# Reading the interface of a minibinder, edit by edit

The target was a phage head morphogenesis domain-containing protein from Pseudomonadota, possibly a single domain of it.

Target sequence: MLSTVKFNSAKVTNAVKADLRANIDKLPEFDGSHFELIYDSALASIQAGRKLSILYQAIIKLAVPSMTKIRAGEIAEFLNNQATAIMEQEQQLALGITHAFWCYSSAPCMAHPKNPSEEEIKQDKAHKAADGKRYEVATGMYLDNSWTLPGRGWGCKCYSRSVIPGLA

Starting minibinder, 77 residues: GKNYSKYYKEEERREREMEKFLKENPVEGTYEENLKRHAKLIKKVKARKGIPPSKEEVLELKRLHEKLLGPHGFEIQ

Computed backbone of the complex, before any changes:
Amino acid sequence: MLSTVKFNSAKVTNAVKADLRANIDKLPEFDGSHFELIYDSALASIQAGRKLSILYQAIIKLAVPSMTKIRAGEIAEFLNNQATAIMEQEQQLALGITHAFWCYSSAPCMAHPKNPSEEEIKQDKAHKAADGKRYEVATGMYLDNSWTLPGRGWGCKCYSRSVIPGLA
Amino acid sequence: GKNYSKYYKEEERREREMEKFLKENPVEGTYEENLKRHAKLIKKVKARKGIPPSKEEVLELKRLHEKLLGPHGFEIQ
Repeated sequence: MLSTVKFNSAKVTNAVKADLRANIDKLPEFDGSHFELIYDSALASIQAGRKLSILYQAIIKLAVPSMTKIRAGEIAEFLNNQATAIMEQEQQLALGITHAFWCYSSAPCMAHPKNPSEEEIKQDKAHKAADGKRYEVATGMYLDNSWTLPGRGWGCKCYSRSVIPGLA
Repeated sequence: GKNYSKYYKEEERREREMEKFLKENPVEGTYEENLKRHAKLIKKVKARKGIPPSKEEVLELKRLHEKLLGPHGFEIQ
């Protein structure tokens, strides 16, 4: 079970909502009839502090053809983590936090660590090399040919640690 | 592997430690009040560049940061 951090509805900005809608729209498994249910369930997961079971169960109950339990779990993780990375960025900026450290977690940034694609291997290598590097919160870090944030990207498990200036 | 990996166990540990800490050091007030408190404290700490924040200020930063941003923490530099 991940994160008990609770976000009130005032923290879920229009930018976060637009990003979430765009990410759902990229997924080939869902059509227009699924969209609002998945969106509402993803919001509920985010607002409950990254409660992936909420979103996972919603995906399973749609009974989408060809949807596996593994794929549903990967989608739930992706949608939740993408949104929460932007929420954290916005929260950091609102608090006056302008810099953070990129932190590589104890797990590889891969959706399929036992049989990773070349793209997943490249992502993981770039994110691992970024560990401990300082970045501007507003901009993110240029990794693997794009500007990104910890937790963004398919299977990314990196996180952010805020920098509070006090010694320099 | 992909079963309950080291990553999920470590995230659960951080969550439990944060919950215990916030139970022992509760943060009262609205989100907006706490946002203002945190921003004011950061401004105060910045204004004394080169002087480390006191133990009490670090504790207050931790209380507010964990309440507002979660268990991944911060570094003072």

The site included the target's strand from Tyr159 to Ile164, the loop after it, a helical surface around Leu95, the loop around Ser106 and the N-terminal segment. The binder met it with three helices and a short strand. Nothing here was measured: structures and outcomes alike were computed. Each variant was made from the current lead, initially the starting design, and compared with it.

## 1. Proline 52 to glutamate, phenylalanine 74 to tryptophan

Binder Pro52 rested on target Leu167. Binder Phe74 lay against target Ser162 and Ile164, its backbone hydrogen-bonded to Arg161. The predicted effect on binding was a large reduction, and both edits were dropped. No reliable complex emerged, so contacts could not explain this. Charge beside a leucine or a bulkier ring on the strand might have been responsible.

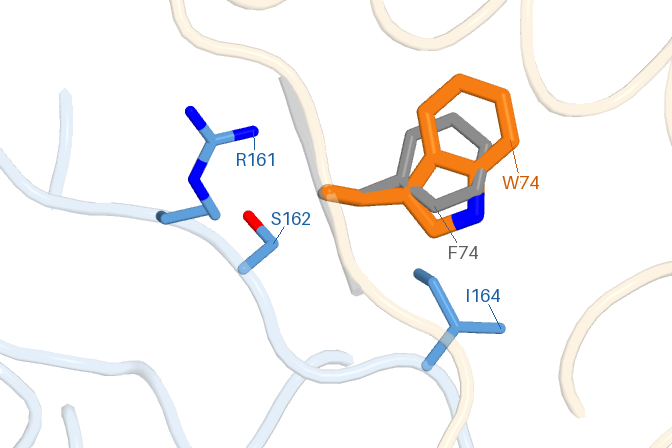
Phenylalanine 74 to tryptophan, with the old side chain gray, the new one orange and target Arg161, Ser162 and Ile164 blue. These views use one predicted model apiece and draw its polar contacts as dashes; the text goes by what most predictions agree on, which may be fewer bonds.

## 2. Tyrosine 7 to serine, glycine 73 to asparagine

Binder Tyr7 touched target Ser105, Ala107 and Lys157, with a backbone hydrogen bond to Ser106. Binder Gly73 paired with the backbone of target Ser162. The variant's modelled grip was far looser, and it was discarded. It could not be placed with confidence. Losing the aromatic ring, glycine's flexibility or both may have mattered.

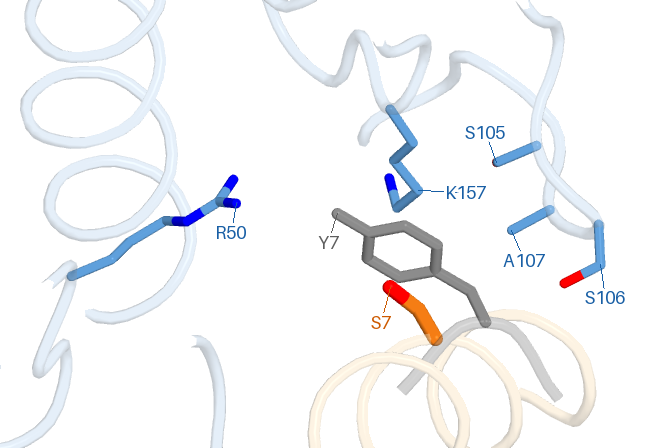
Tyrosine 7 to serine, laid onto the earlier pose, near target Ser105, Ser106, Ala107 and Lys157.

## 3. Glutamate 75 to histidine

Binder Glu75 touched target Phe101, formed a salt bridge with Arg161 and paired with the backbones of Ser162 and Ile164. For predicted binding, the edit was harmful, and glutamate stayed. Histidine kept the pairing and the Phe101 contact but lost the salt bridge, while binder Gly73 and Phe74 lost backbone hydrogen bonds. The negative charge probably helped hold the arginine and the neighbouring backbone in place.

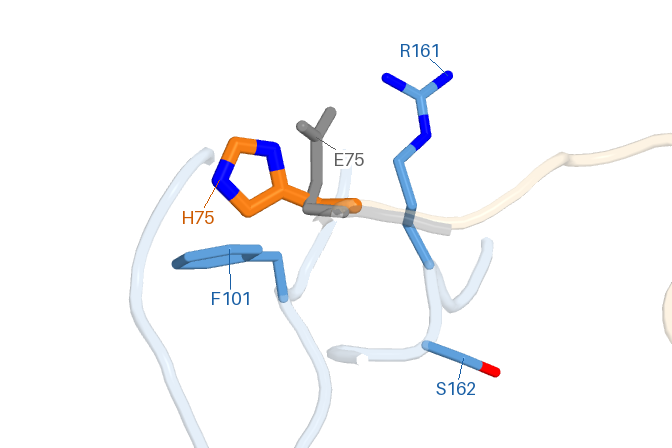
Glutamate 75 to histidine, with target Phe101, Arg161 and Ser162.

## 4. Lysine 67 to tyrosine

Lys67, in the binder's third helix, had no lasting target contact. The edit seemed to help computed binding, and this variant became the current lead. Tyrosine only grazed target Thr4 and Lys6. Elsewhere, binder Leu22, Ile42 and Leu68 gained contacts with target Val5, Ile164 and Lys11 respectively, while binder Leu61 left Ile164. The benefit may have come from subtle repacking, or from removing a positive charge near target lysines.

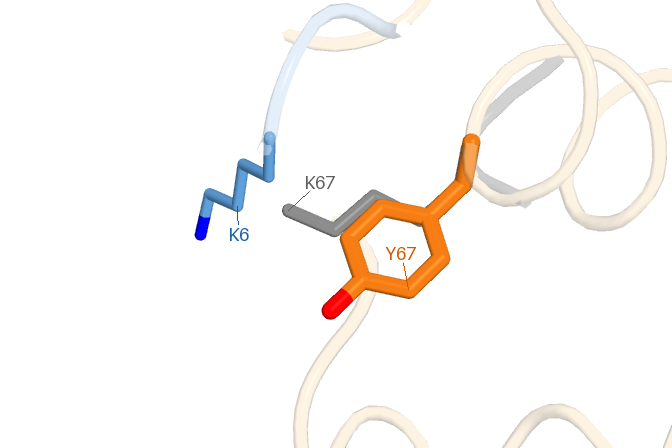
Lysine 67 to tyrosine, beside target Lys6.

## 5. Glutamate 11 to glutamine, glutamate 15 to asparagine

In the binder's first helix, Glu11 had no regular partner and Glu15 touched target Leu2. The pair greatly weakened predicted affinity and was dropped. Asn15 hydrogen-bonded to the backbone of target Ser3 and touched Thr4, but the helix lost a hydrogen bond to target Ser106 and packing against Tyr159 and Val5. Removing two negative charges may have changed how the helix sat.

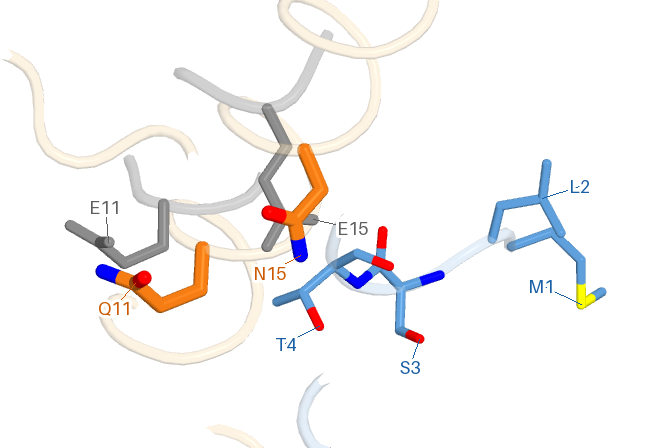
Glutamate 11 to glutamine and glutamate 15 to asparagine, with target Met1 through Thr4.

## 6. Glycine 73 to isoleucine

Gly73, just before the binder's strand, shared a backbone hydrogen bond with target Ser162. Judged against the current lead, the computed effect was a large loss of binding, so glycine stayed. No dependable pose was found. Isoleucine branches close to the backbone and probably could not adopt the shape that glycine allowed.

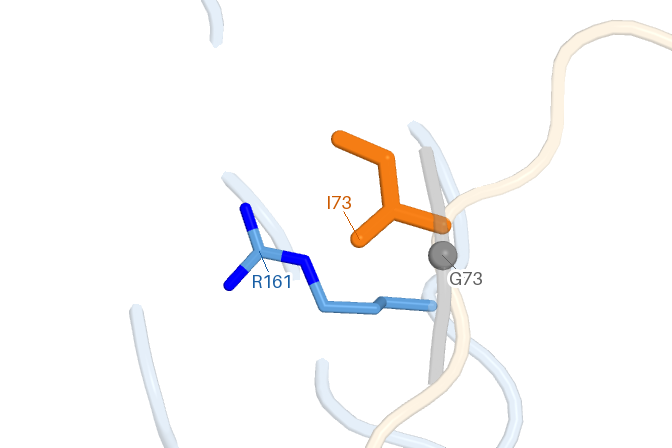
Glycine 73 to isoleucine, near target Arg161.

## 7. Asparagine 3 to aspartate, glutamine 77 to glutamate

Binder Asn3 made no consistent contact. Binder Gln77 touched target Phe101 and Val163, hydrogen-bonded to Arg134 and paired with the target's C-terminal backbone. The variant's predicted grip was looser, and it was set aside. Glu77 kept these partners, now forming a salt bridge with Arg134, and Asp3 brushed target Ser106 and Ala107. The contacts did not explain the decline.

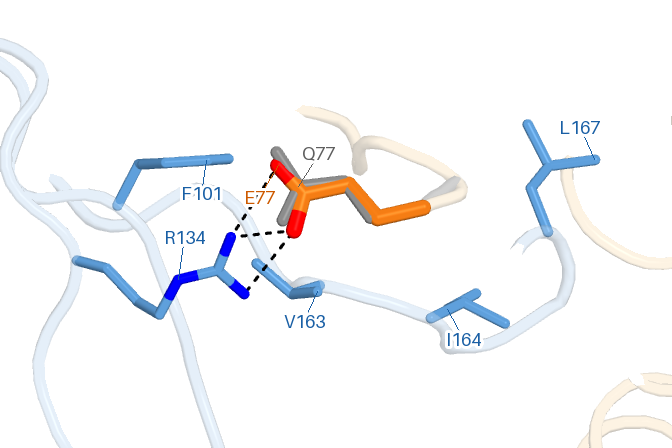
Glutamine 77 to glutamate, with target Phe101, Arg134 and Val163.

## 8. Leucine 68 to glutamine, phenylalanine 74 to proline

Binder Leu68 touched target Leu95 and had a backbone hydrogen bond to Lys11. Binder Phe74 still engaged target Arg161, Ser162 and Ile164. The edits were very harmful to modelled binding, and neither was kept. The bound arrangement was uncertain. Proline lacks a backbone NH and suits strands poorly, while glutamine is a polar substitute for leucine, so either could have contributed.

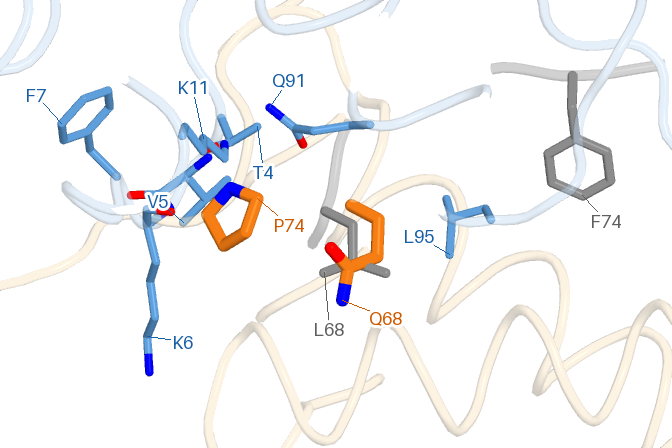
Leucine 68 to glutamine and phenylalanine 74 to proline, laid onto the earlier pose, with target Lys11, Gln91 and Leu95.

## 9. Leucine 35 to phenylalanine, histidine 38 to leucine

Both residues, in the binder's second helix, leaned on target Leu95. Together the edits appeared to help predicted binding, and they joined Tyr67 in the current lead. Phe35 covered target Ala94 as well as Leu95, and Leu38 stayed against Leu95. A larger nonpolar surface plausibly suited this hydrophobic patch, although contacts also changed elsewhere and neither edit was tested alone.

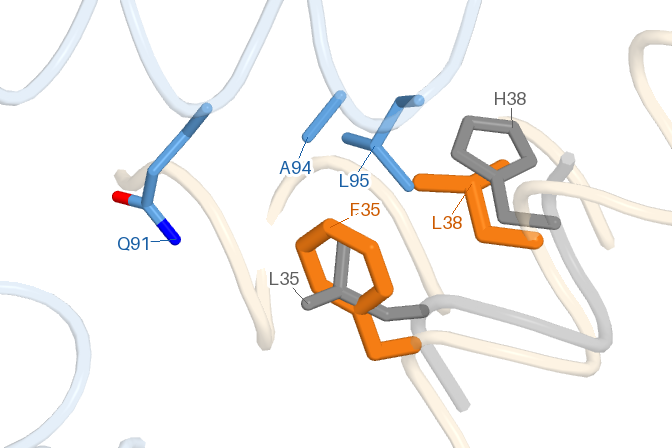
Leucine 35 to phenylalanine and histidine 38 to leucine, with target Gln91, Ala94 and Leu95.

## 10. Leucine 69 to isoleucine, glycine 73 to isoleucine

Binder Leu69 touched target Gln91 and Leu95, and binder Gly73 paired with target Ser162. The edits sharply weakened computed affinity and were rejected. The binder shifted: both isoleucines reached target Glu88, and backbone hydrogen bonds from positions 72 and 73 to target Arg161 and Ser162 disappeared. Given variant 6, replacing glycine was the likelier cause.

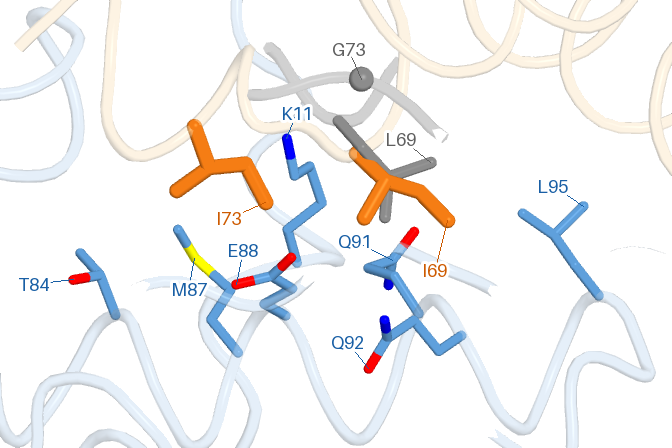
Leucine 69 and glycine 73 each to isoleucine, with target Glu88, Gln91 and Leu95.

## 11. Glutamate 19 to isoleucine

Binder Glu19 only skimmed target Met1. The predicted effect on binding was about neutral, and the current lead stood. Isoleucine settled against target Met1 and Leu2. Chain ends are often mobile, so extra packing there may have been worth little.

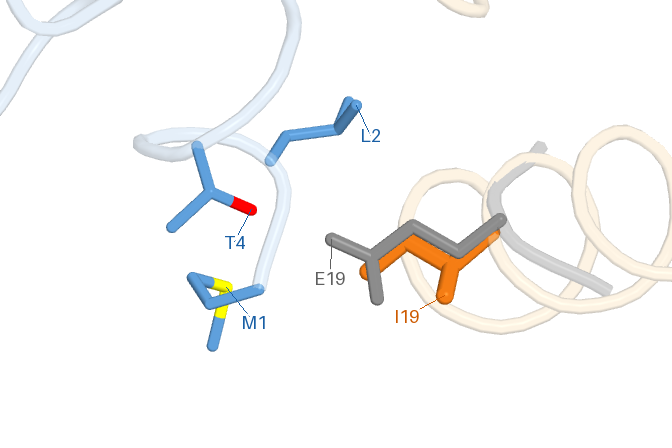
Glutamate 19 to isoleucine, with target Met1, Leu2 and Thr4.

## 12. Lysine 2 to proline, glutamine 77 to aspartate

Binder Lys2 had no stable contact. Binder Gln77 touched target Phe101 and Val163 and paired with the backbones of Ile164 and Leu167. The modelled grip was hardly tighter or looser, and the edits were not adopted. Pro2 found no partner. Asp77 gained a salt bridge with target Arg134 and paired with Ile164 and Gly166, but lost the packing. Gains and losses may have cancelled.

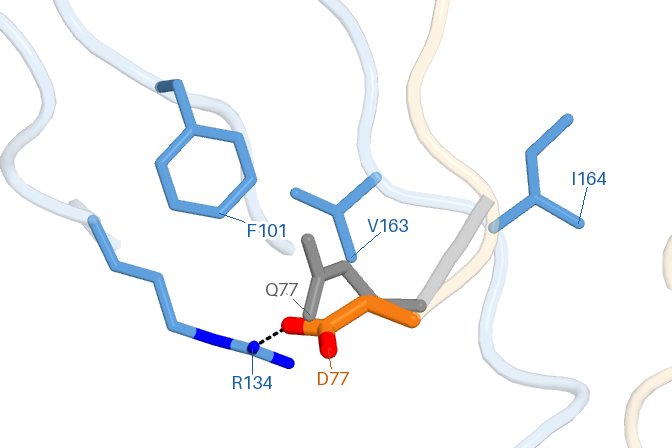
Glutamine 77 to aspartate, with target Phe101, Arg134, Val163 and Ile164.

## 13. Tyrosine 4 to isoleucine

Binder Tyr4 made glancing contact with target Glu77. For computed binding, the edit was largely inconsequential, and tyrosine stayed. Isoleucine made no persistent contact, suggesting that the ring had contributed little.

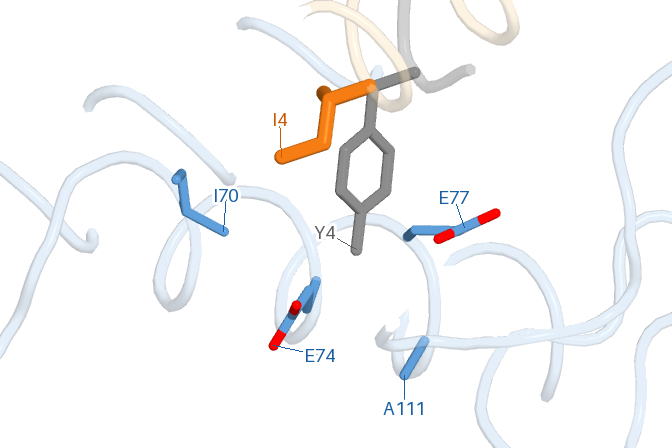
Tyrosine 4 to isoleucine, with target Ile70, Glu74, Glu77 and Ala111.

## 14. Lysine 6 to tyrosine

Binder Lys6 lay against target Ser106. The edit seemed not to matter for predicted binding and was not kept. Tyrosine gave up that contact without finding another, so this position was probably peripheral.

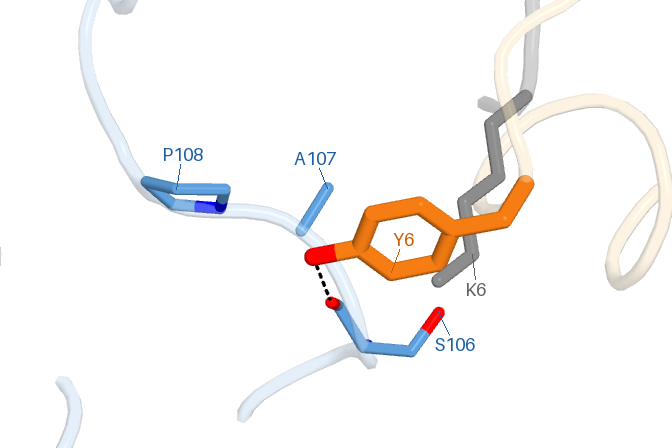
Lysine 6 to tyrosine, near target Ser106, Ala107 and Pro108.

## 15. Glycine 73 to asparagine

Binder Gly73 still hydrogen-bonded to the backbone of target Ser162. The edit greatly weakened predicted affinity, and the current lead stood. Asparagine merely brushed target Ser160, Arg161 and Ser162. The bond to Ser162 vanished, as did backbone bonds from binder His72 and Phe74 to target Arg161. Asparagine can often replace glycine in turns, so this site probably had little room for a side chain. This edit might also have sufficed to explain variant 2.

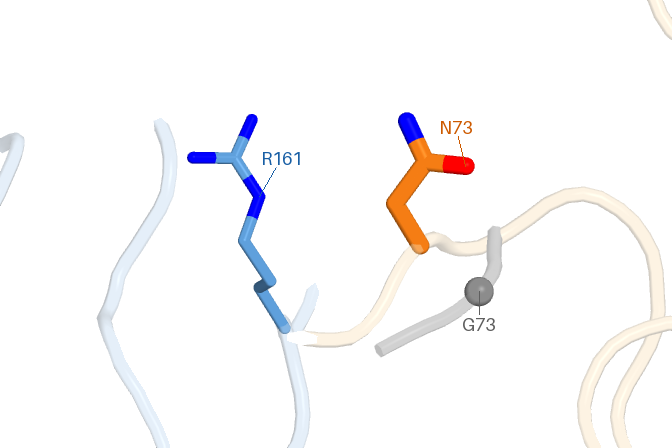
Glycine 73 to asparagine, near target Arg161.

## The resulting design and what the target wants

The best design combined lysine 67 to tyrosine, leucine 35 to phenylalanine and histidine 38 to leucine. It was predicted to bind far better than the starting design, with a confidently modelled interface.

Final sequence: GKNYSKYYKEEERREREMEKFLKENPVEGTYEENFKRLAKLIKKVKARKGIPPSKEEVLELKRLHEYLLGPHGFEIQ

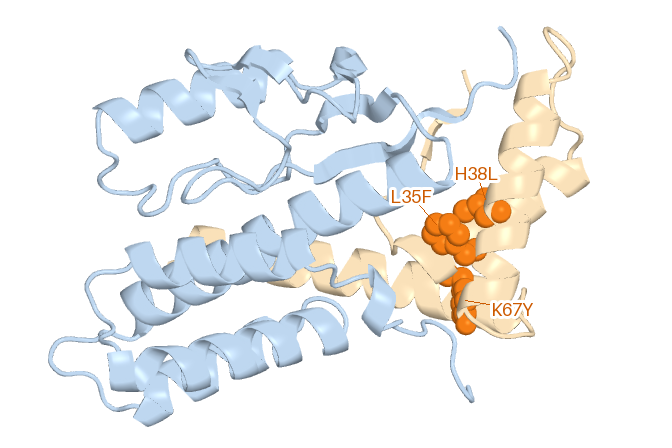
The whole final complex, with the target pale blue, the binder pale orange and side chains that differ from the start as orange spheres.

The predictions favored close backbone pairing between binder residues 73 to 77 and the target's strand. Position 73 called for glycine over isoleucine or asparagine, and position 75 for glutamate, opposite target Arg161, over histidine. Phenylalanine remained the safer choice at 74, although its replacements always came with another edit.

On the binder's helices, the predictions favored the nonpolar pair Phe35 and Leu38 against the target's Leu95 patch, and tyrosine over lysine at 67. Binder positions 4, 6 and 19 tolerated the edits tried without benefit, and neither variant that added a salt bridge to target Arg134 came out ahead. The predictions argued against neutralizing binder Glu11 and Glu15 together and, most consistently, against disturbing the binder's strand or the glycine leading into it.